The target is an AraC family transcriptional regulator from Betaproteobacteria, possibly a single domain of it: MTLYSTFEAFKAAAEEEGFDEVLVREWGPLHETAEHEHPFDVRAQMVSGDFWLTLNGQTQHLKPGDTFRVPRHTRHSEKYGPAGATFWAARAN
The starting nanobody, which is the first reference, with both chains numbered sequentially: QVQLVESGGRLVQTGGSLRLSCAASGDTSRVNAMGWFRQAPGKEREFVAAILLSDGSTYYADSVAGRFTISRDNAKNTVALQMNSLKPEDTAIYYCAAPVQIGGRSTFAYWGQGTQVTVSS

Modelled complex:
Amino acid sequence: MTLYSTFEAFKAAAEEEGFDEVLVREWGPLHETAEHEHPFDVRAQMVSGDFWLTLNGQTQHLKPGDTFRVPRHTRHSEKYGPAGATFWAARAN
Amino acid sequence: QVQLVESGGRLVQTGGSLRLSCAASGDTSRVNAMGWFRQAPGKEREFVAAILLSDGSTYYADSVAGRFTISRDNAKNTVALQMNSLKPEDTAIYYCAAPVQIGGRSTFAYWGQGTQVTVSS
């Protein structure tokens, strides 16, 4: 999986691959969500902090440089570490 | 508003143990976590430990992992920091803190006044 050093490079590559919305997502310390889903696919690259993503009965601990996906209509929940987290997210709507 | 009050700081010898306590009061319905930071003279404040009140998950700074334990007392809106194997470099003012969440943003916004821990050689 290709890792990008800038948001601009991540965005350009995601748009070439057909993602139509590319965002910087910032989350604060110890934020958590209930289980939820969205009608779009997500592909993301961790930039800073710690993120625990639970989906399909599995929890991944994601750190800077890790990548992850959340397919549309997939139930998932999120926990963020004591320094929060930032990731770049590409969405296919 | 949430008020946080620490207690338990004192002078101890190297290798000793100490238990700090933090009580939360006020509008605690939106407090989902509590934690500890510390600040030594001339240094930046640093994270020590935190606990999620939802499920008891704990987080520790590397410098204290294995020596310090954070816990909660469900009956009292109180968290505790058990500090074992204390070293002179653990000397600091210890602050209880809690995040506030507004939308998807979160920051440690509530702080106690601090309690002094001094570890002598």
No measured affinities stand behind the structures or outcomes described here; all of them are computed predictions.

What happens when one mutant carries lysine in place of Asn32 in CDR1, glycine in place of Ala50 in CDR2 and asparagine in place of Ser106 in CDR3?

Result: it underperforms the reference in silico by a wide margin, so the reference stays. In the reference, Asn32 hydrogen-bonds to the target's Glu32 and to the backbone of its Leu30. Ser106 sits against the target's Gly28 and hydrogen-bonds to the backbone of Pro29, while Ala50 only grazes Leu30. The mutant's model settles on no reliable placement, so its new contacts cannot be read. Lysine and asparagine are both bulkier than the residues they replace, which may disturb a close fit, but the three replacements cannot be separated.

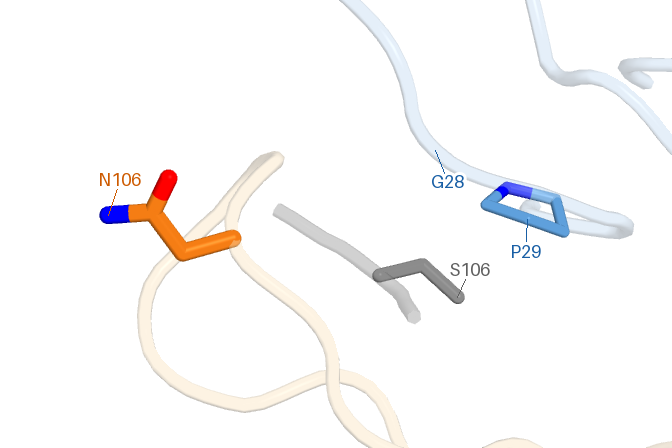
Asparagine in place of Ser106, with the old side chain in gray, the new one in orange and the target's Gly28 and Pro29 in blue, drawn in the reference's pose. Here and below, any dashes link polar atoms that lie close in one sampled model; the discussion ignores those that don't recur across predictions.

Does serine in place of Thr107, in CDR3, change anything?

Result: the mutant is level with the reference as a predicted binder, and the reference stays. Thr107 lies at the edge of the contact, just touching the target's Pro29, and Ser107 does the same. Both side chains are small and carry a hydroxyl, which probably explains why so little shifts.

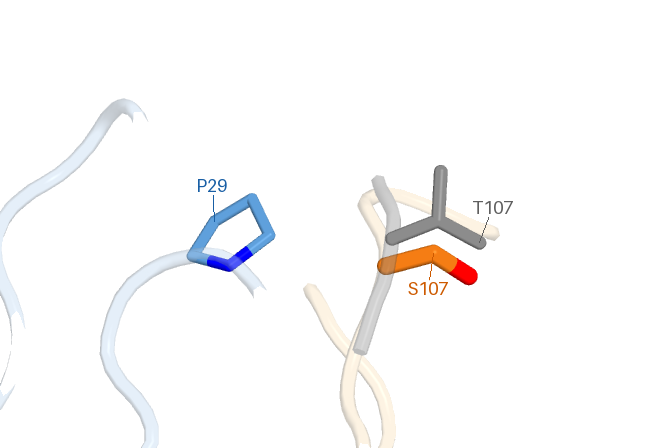
Serine in place of Thr107, beside the target's Pro29.

What if that same serine in place of Thr107 is joined by two CDR2 replacements, proline in place of Leu52 and phenylalanine in place of Tyr59?

Result: predicted affinity falls clearly, and the reference is kept. Leu52 rests on the target's Leu30 and Lys79, and Tyr59 covers Leu30, Trp52 and Pro82. The mutant's model offers no trustworthy pose to compare with these. Since serine at 107 is neutral by itself, suspicion falls on the CDR2 pair. Phenylalanine keeps the aromatic ring but loses the hydroxyl, and proline is smaller than leucine; which of them matters more is left open.

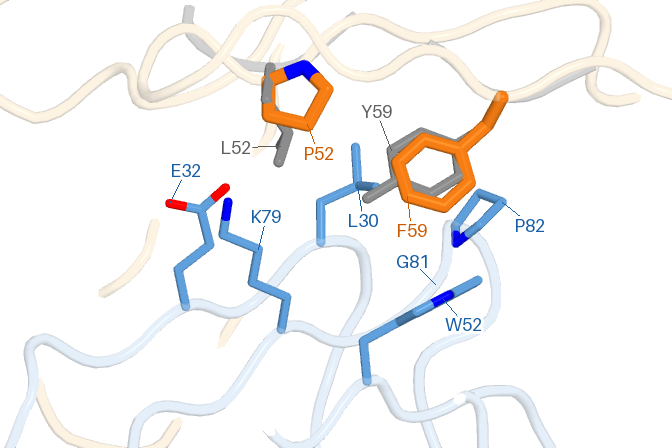
Phenylalanine in place of Tyr59 and proline in place of Leu52, near the target's Leu30, Trp52, Lys79 and Pro82.

How does threonine in place of Ser57, in CDR2, compare?

Result: this mutant is a better predicted binder and becomes the reference. Ser57 only brushes the target's Lys79, whereas Thr57 lies firmly against it. The likely reason is size: threonine keeps serine's hydroxyl and adds a methyl group, which can cover the carbon chain of the lysine.

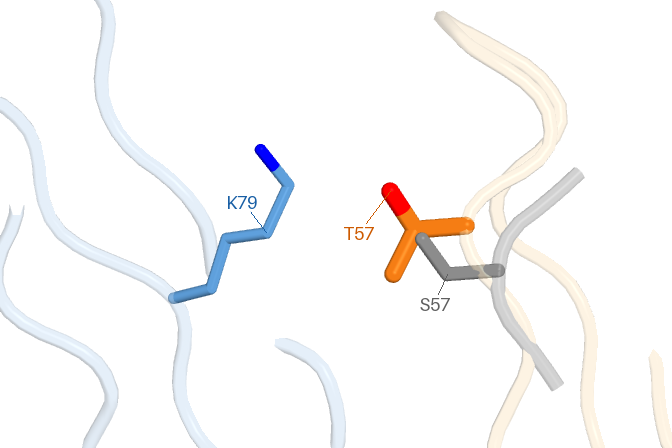
Threonine in place of Ser57, next to the target's Lys79.

What does methionine do in place of Pro99, in CDR3?

Result: it underperforms the reference in silico by a large margin, and the reference is unchanged. Pro99 makes only light contact with the target's Pro29 and Leu30, yet with Met99 the model no longer finds a dependable pose. Methionine is longer than proline, so it may not fit the space here, though without a pose that remains a guess.

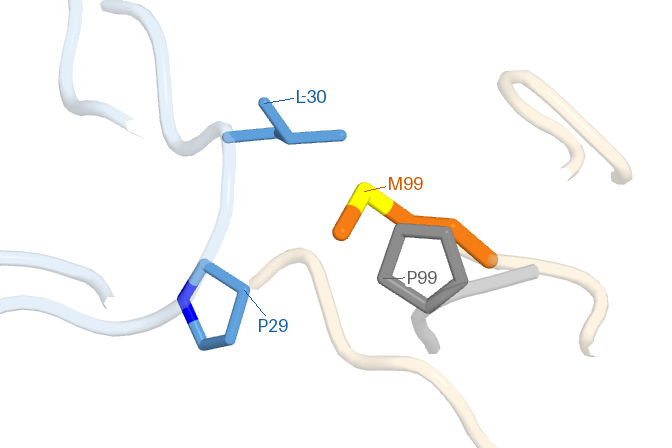
Methionine in place of Pro99, near the target's Pro29 and Leu30.

Can proline stand in place of Phe108, also in CDR3?

Result: predicted affinity drops steeply, and the reference stays. Phe108 lays its ring on the target's Pro29 and Leu30, two nonpolar residues. The mutant has no well-defined placement. Proline is smaller and has no aromatic ring, so it probably cannot cover the same greasy surface.

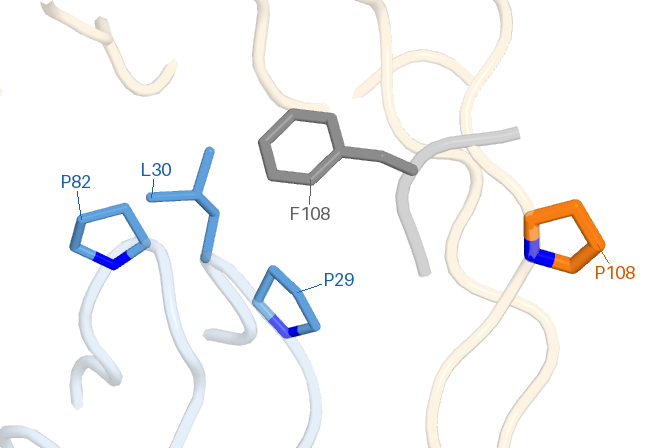
Proline in place of Phe108, near the target's Pro29, Leu30 and Pro82, drawn in the reference's pose.

What follows from histidine in place of Leu52, histidine in place of Ser54 and methionine in place of Ser106, all in one mutant?

Result: the mutant outperforms the reference in silico and takes its place. In CDR2, Leu52 touches the target's Lys79; His52 keeps that contact, adds Leu30 and Glu32, and hydrogen-bonds to Glu32. Ser54 gives up its own hydrogen bond to Glu32, and His54 finds no lasting contact. In CDR3, Ser106 hydrogen-bonds to the backbone of Gly28 and Pro29, while Met106 instead packs against Gly28, Pro29 and His31. The binder's Arg105 now lies on Gly28, but Asn32 loses its hydrogen bond to Glu32. A polar histidine facing an acid and a larger nonpolar side chain at 106 may both help, but this mutant cannot divide the credit.

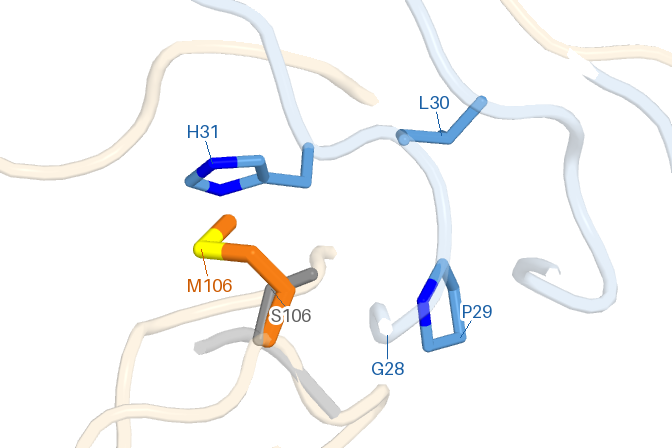
Methionine in place of Ser106, among the target's Gly28, Pro29, Leu30 and His31.

What becomes of a mutant with proline in place of Ala50, proline in place of Thr57 and tryptophan in place of Phe108?

Result: it is a far poorer predicted binder, so the reference holds. The contacts hardly foretell this. Pro50 still meets the target's Leu30, as Ala50 does, and Pro57 touches Trp52 as well as Lys79. Trp108 keeps Pro29 and Leu30 and adds Pro82, with a hydrogen bond to that residue's backbone. The visible cost is that His52 loses its packing and hydrogen bond to Glu32. That loss may contribute, but the contacts do not account for so large a fall.

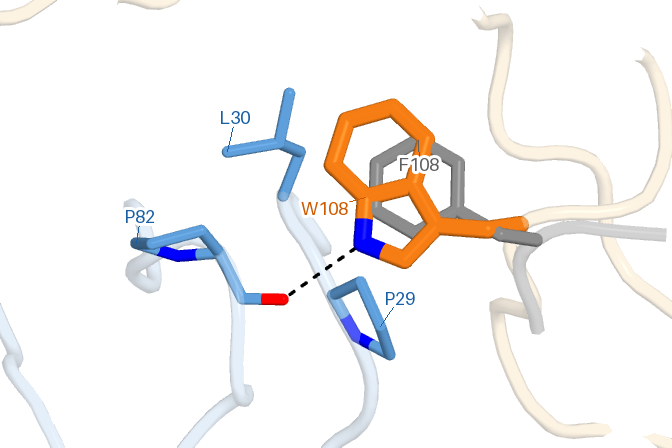
Tryptophan in place of Phe108, near the target's Pro29, Leu30 and Pro82.

Position 107 again: what does asparagine do in place of Thr107?

Result: predicted affinity falls sharply, and the reference remains. Asn107 grazes the target's Pro29 just as Thr107 does. The one recorded loss is nearby, where the binder's Arg105 no longer rests on Gly28. Asparagine is larger and more polar than threonine, which may upset its neighbors, but the contacts leave most of the drop unexplained.

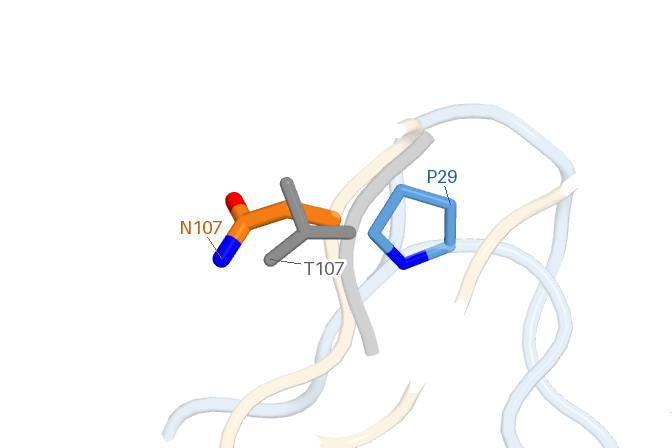
Asparagine in place of Thr107, beside the target's Pro29.

How does a CDR3 mutant fare with alanine in place of Pro99, tyrosine in place of Arg105 and tryptophan in place of Phe108?

Result: it underperforms in silico by a wide margin, leaving the reference as it is. In the reference, Pro99 sits on the target's Leu30, Arg105 on Gly28, and Phe108 on Pro29 and Leu30. All three contacts become unreadable, because the mutant's pose is not reliable. Alanine is smaller than proline and may leave a gap, but the blame cannot be assigned among three replacements.

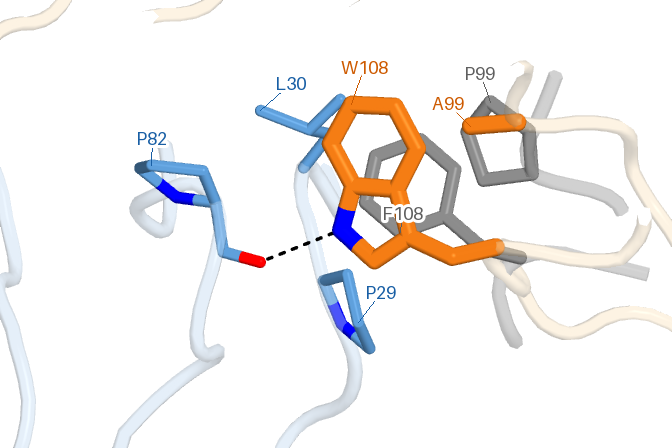
Tryptophan in place of Phe108 and alanine in place of Pro99, near the target's Pro29, Leu30 and Pro82.

What if position 106 alone goes back, with serine in place of Met106?

Result: the mutant is a much poorer predicted binder, and the reference stays. Ser106 still touches the target's Gly28 and Pro29 and regains a hydrogen bond to Pro29's backbone, but it no longer reaches His31. Arg105 also leaves Gly28, and Thr57 trades its packing on Lys79 for a hydrogen bond. Methionine's larger nonpolar side chain seems to be worth more here than serine's polar one.

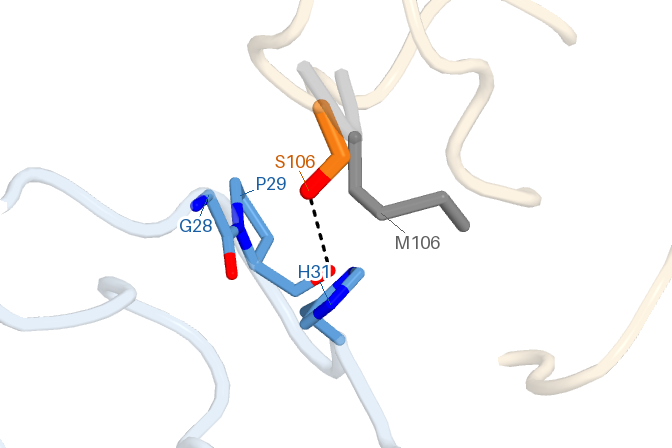
Serine in place of Met106, near the target's Gly28, Pro29 and His31.

Would a polar side chain serve at 108, with asparagine in place of Phe108?

Result: predicted affinity falls by a large margin, and the reference is retained. Phe108 has its ring on the target's Pro29 and Leu30; with Asn108 the model loses any convincing pose. Asparagine is polar and not aromatic, a poor match, it seems, for a nonpolar patch.

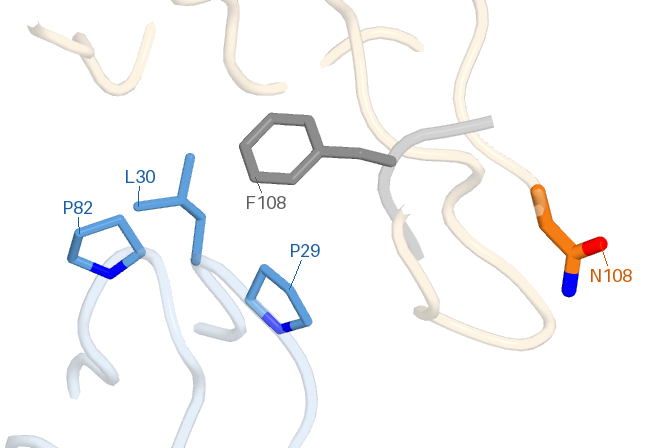
Asparagine in place of Phe108, near the target's Pro29, Leu30 and Pro82, drawn in the reference's pose.

What does a mutant do with threonine in place of Asp55, histidine in place of Tyr59 and glutamine in place of Met106?

Result: it underperforms the reference in silico by far, and the reference does not change. Asp55, in CDR2, forms a salt bridge with the target's Lys79 despite lying near the like-charged Glu32. Thr55 turns to Glu32 with a hydrogen bond, and the salt bridge is gone. His59 keeps all of Tyr59's contacts with Leu30, Trp52 and Pro82, while Gln106 holds only Gly28. His52 and Thr57 also come away from Lys79. Losing the negative charge opposite this lysine is a plausible cause, though not an isolated one.

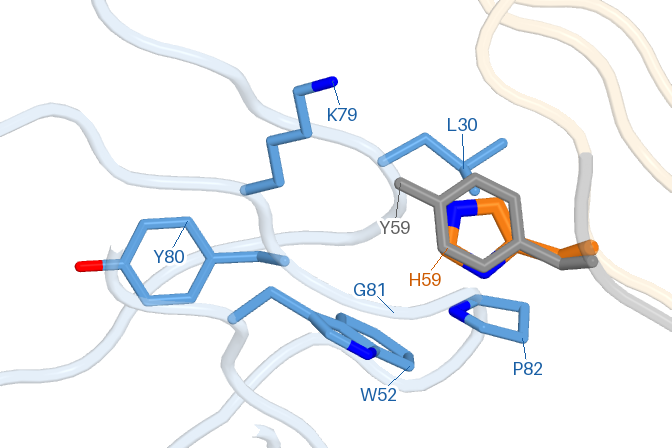
Histidine in place of Tyr59, near the target's Leu30, Trp52 and Pro82.

And alanine in place of Pro99, this time alone?

Result: the mutant is a far poorer predicted binder, and the reference stands. Pro99 packs on the target's Leu30, whereas the alanine mutant has no pose firm enough to read. Alanine is smaller and probably fills less of the space beside Leu30.

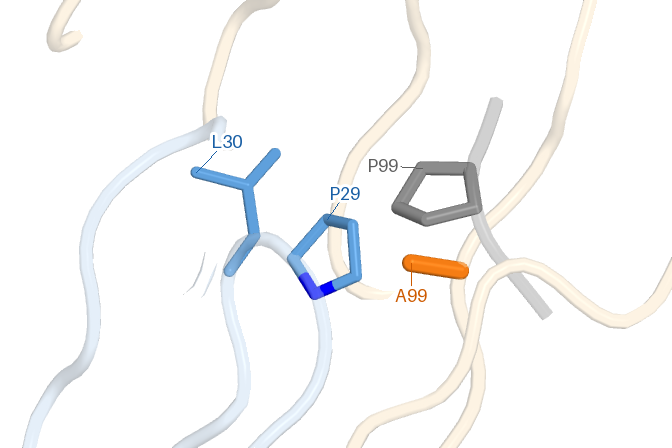
Alanine in place of Pro99, near the target's Pro29 and Leu30.

What if the replacement at that position is polar, with asparagine in place of Pro99?

Result: predicted affinity rises, and this mutant becomes the reference. Pro99's packing on the target's Leu30 gives way to a hydrogen bond from Asn99 to the backbone of Pro29. Asn32 regains its hydrogen bonds to Glu32 and to Leu30's backbone, while Ala50 leaves Leu30 and Met106 leaves Pro29. Asparagine's polar side chain can make a hydrogen bond that proline, alanine and methionine side chains cannot, which probably helps.

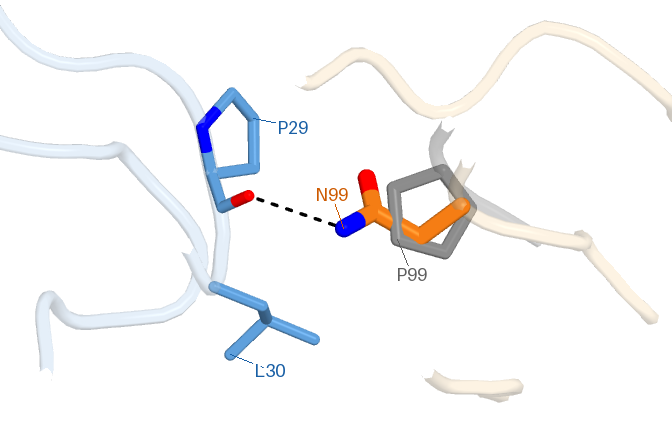
Asparagine in place of Pro99, near the target's Pro29 and Leu30.

Can more aromatic surface help, with phenylalanine in place of His52, phenylalanine in place of Asn99 and tyrosine in place of Thr107?

Result: the mutant performs on a par with the reference in silico, so the reference is kept. Phe52 packs on the target's Leu30, Glu32 and Lys79 but gives up the hydrogen bond to Glu32. Phe99 swaps its hydrogen bond for packing on Pro29 and Leu30, and Tyr107 now covers Pro29. Elsewhere, Tyr59 leaves Leu30 and Pro82, and Arg105 leaves Gly28. Added nonpolar contact may roughly offset the lost polar contact.

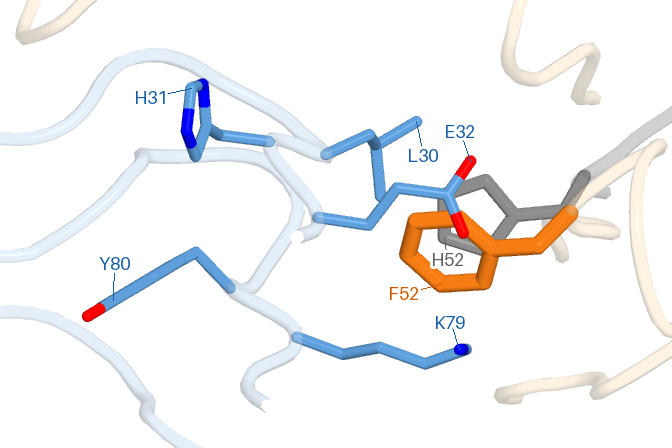
Phenylalanine in place of His52, near the target's Leu30, Glu32 and Lys79.

The best design overall is the mutant with asparagine at 99, which also carries His52, His54, Thr57 and Met106. It is a far better predicted binder than the starting nanobody: QVQLVESGGRLVQTGGSLRLSCAASGDTSRVNAMGWFRQAPGKEREFVAAIHLHDGTTYYADSVAGRFTISRDNAKNTVALQMNSLKPEDTAIYYCAANVQIGGRMTFAYWGQGTQVTVSS

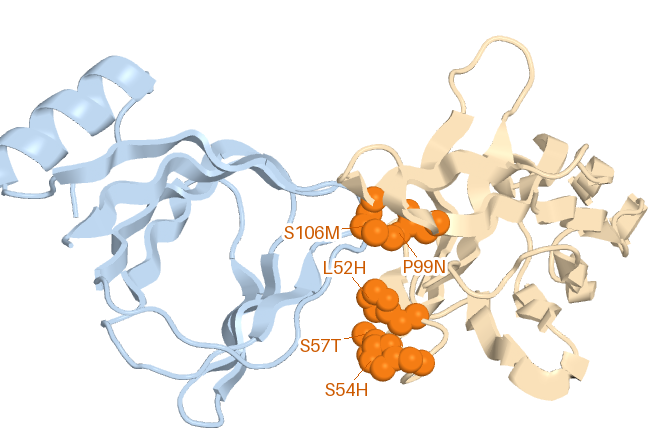
The whole modelled complex, with the target in pale blue, the nanobody in pale orange and the side chains that differ from the start as orange spheres.

What does this target want from a binder? The predictions favor an aromatic side chain at 108, over the target's Pro29 and Leu30. Phenylalanine serves; proline and asparagine each fail alone, and tryptophan appears only in combinations that fare badly. At 99 they favor asparagine, bonded to Pro29's backbone, over proline, with alanine and methionine well behind; phenylalanine is tested only in a mixed mutant that comes out level. At 106 they favor a large nonpolar side chain, since methionine clearly beats serine once the CDR2 histidines are present.

Around the target's Glu32 and Lys79, the predictions favor threonine over serine at 57 and are consistent with keeping the acid at 55. Histidine at 52 suits Glu32, but it arrives with other replacements, and phenylalanine may do as well. Asn32 and Tyr59 look worth keeping for their contacts, though neither is tested alone. At 107, small threonine or serine is the safer choice, and asparagine is best avoided. Above all, a list of contacts is not a verdict: some mutants keep most of theirs and still fall far behind in the predictions.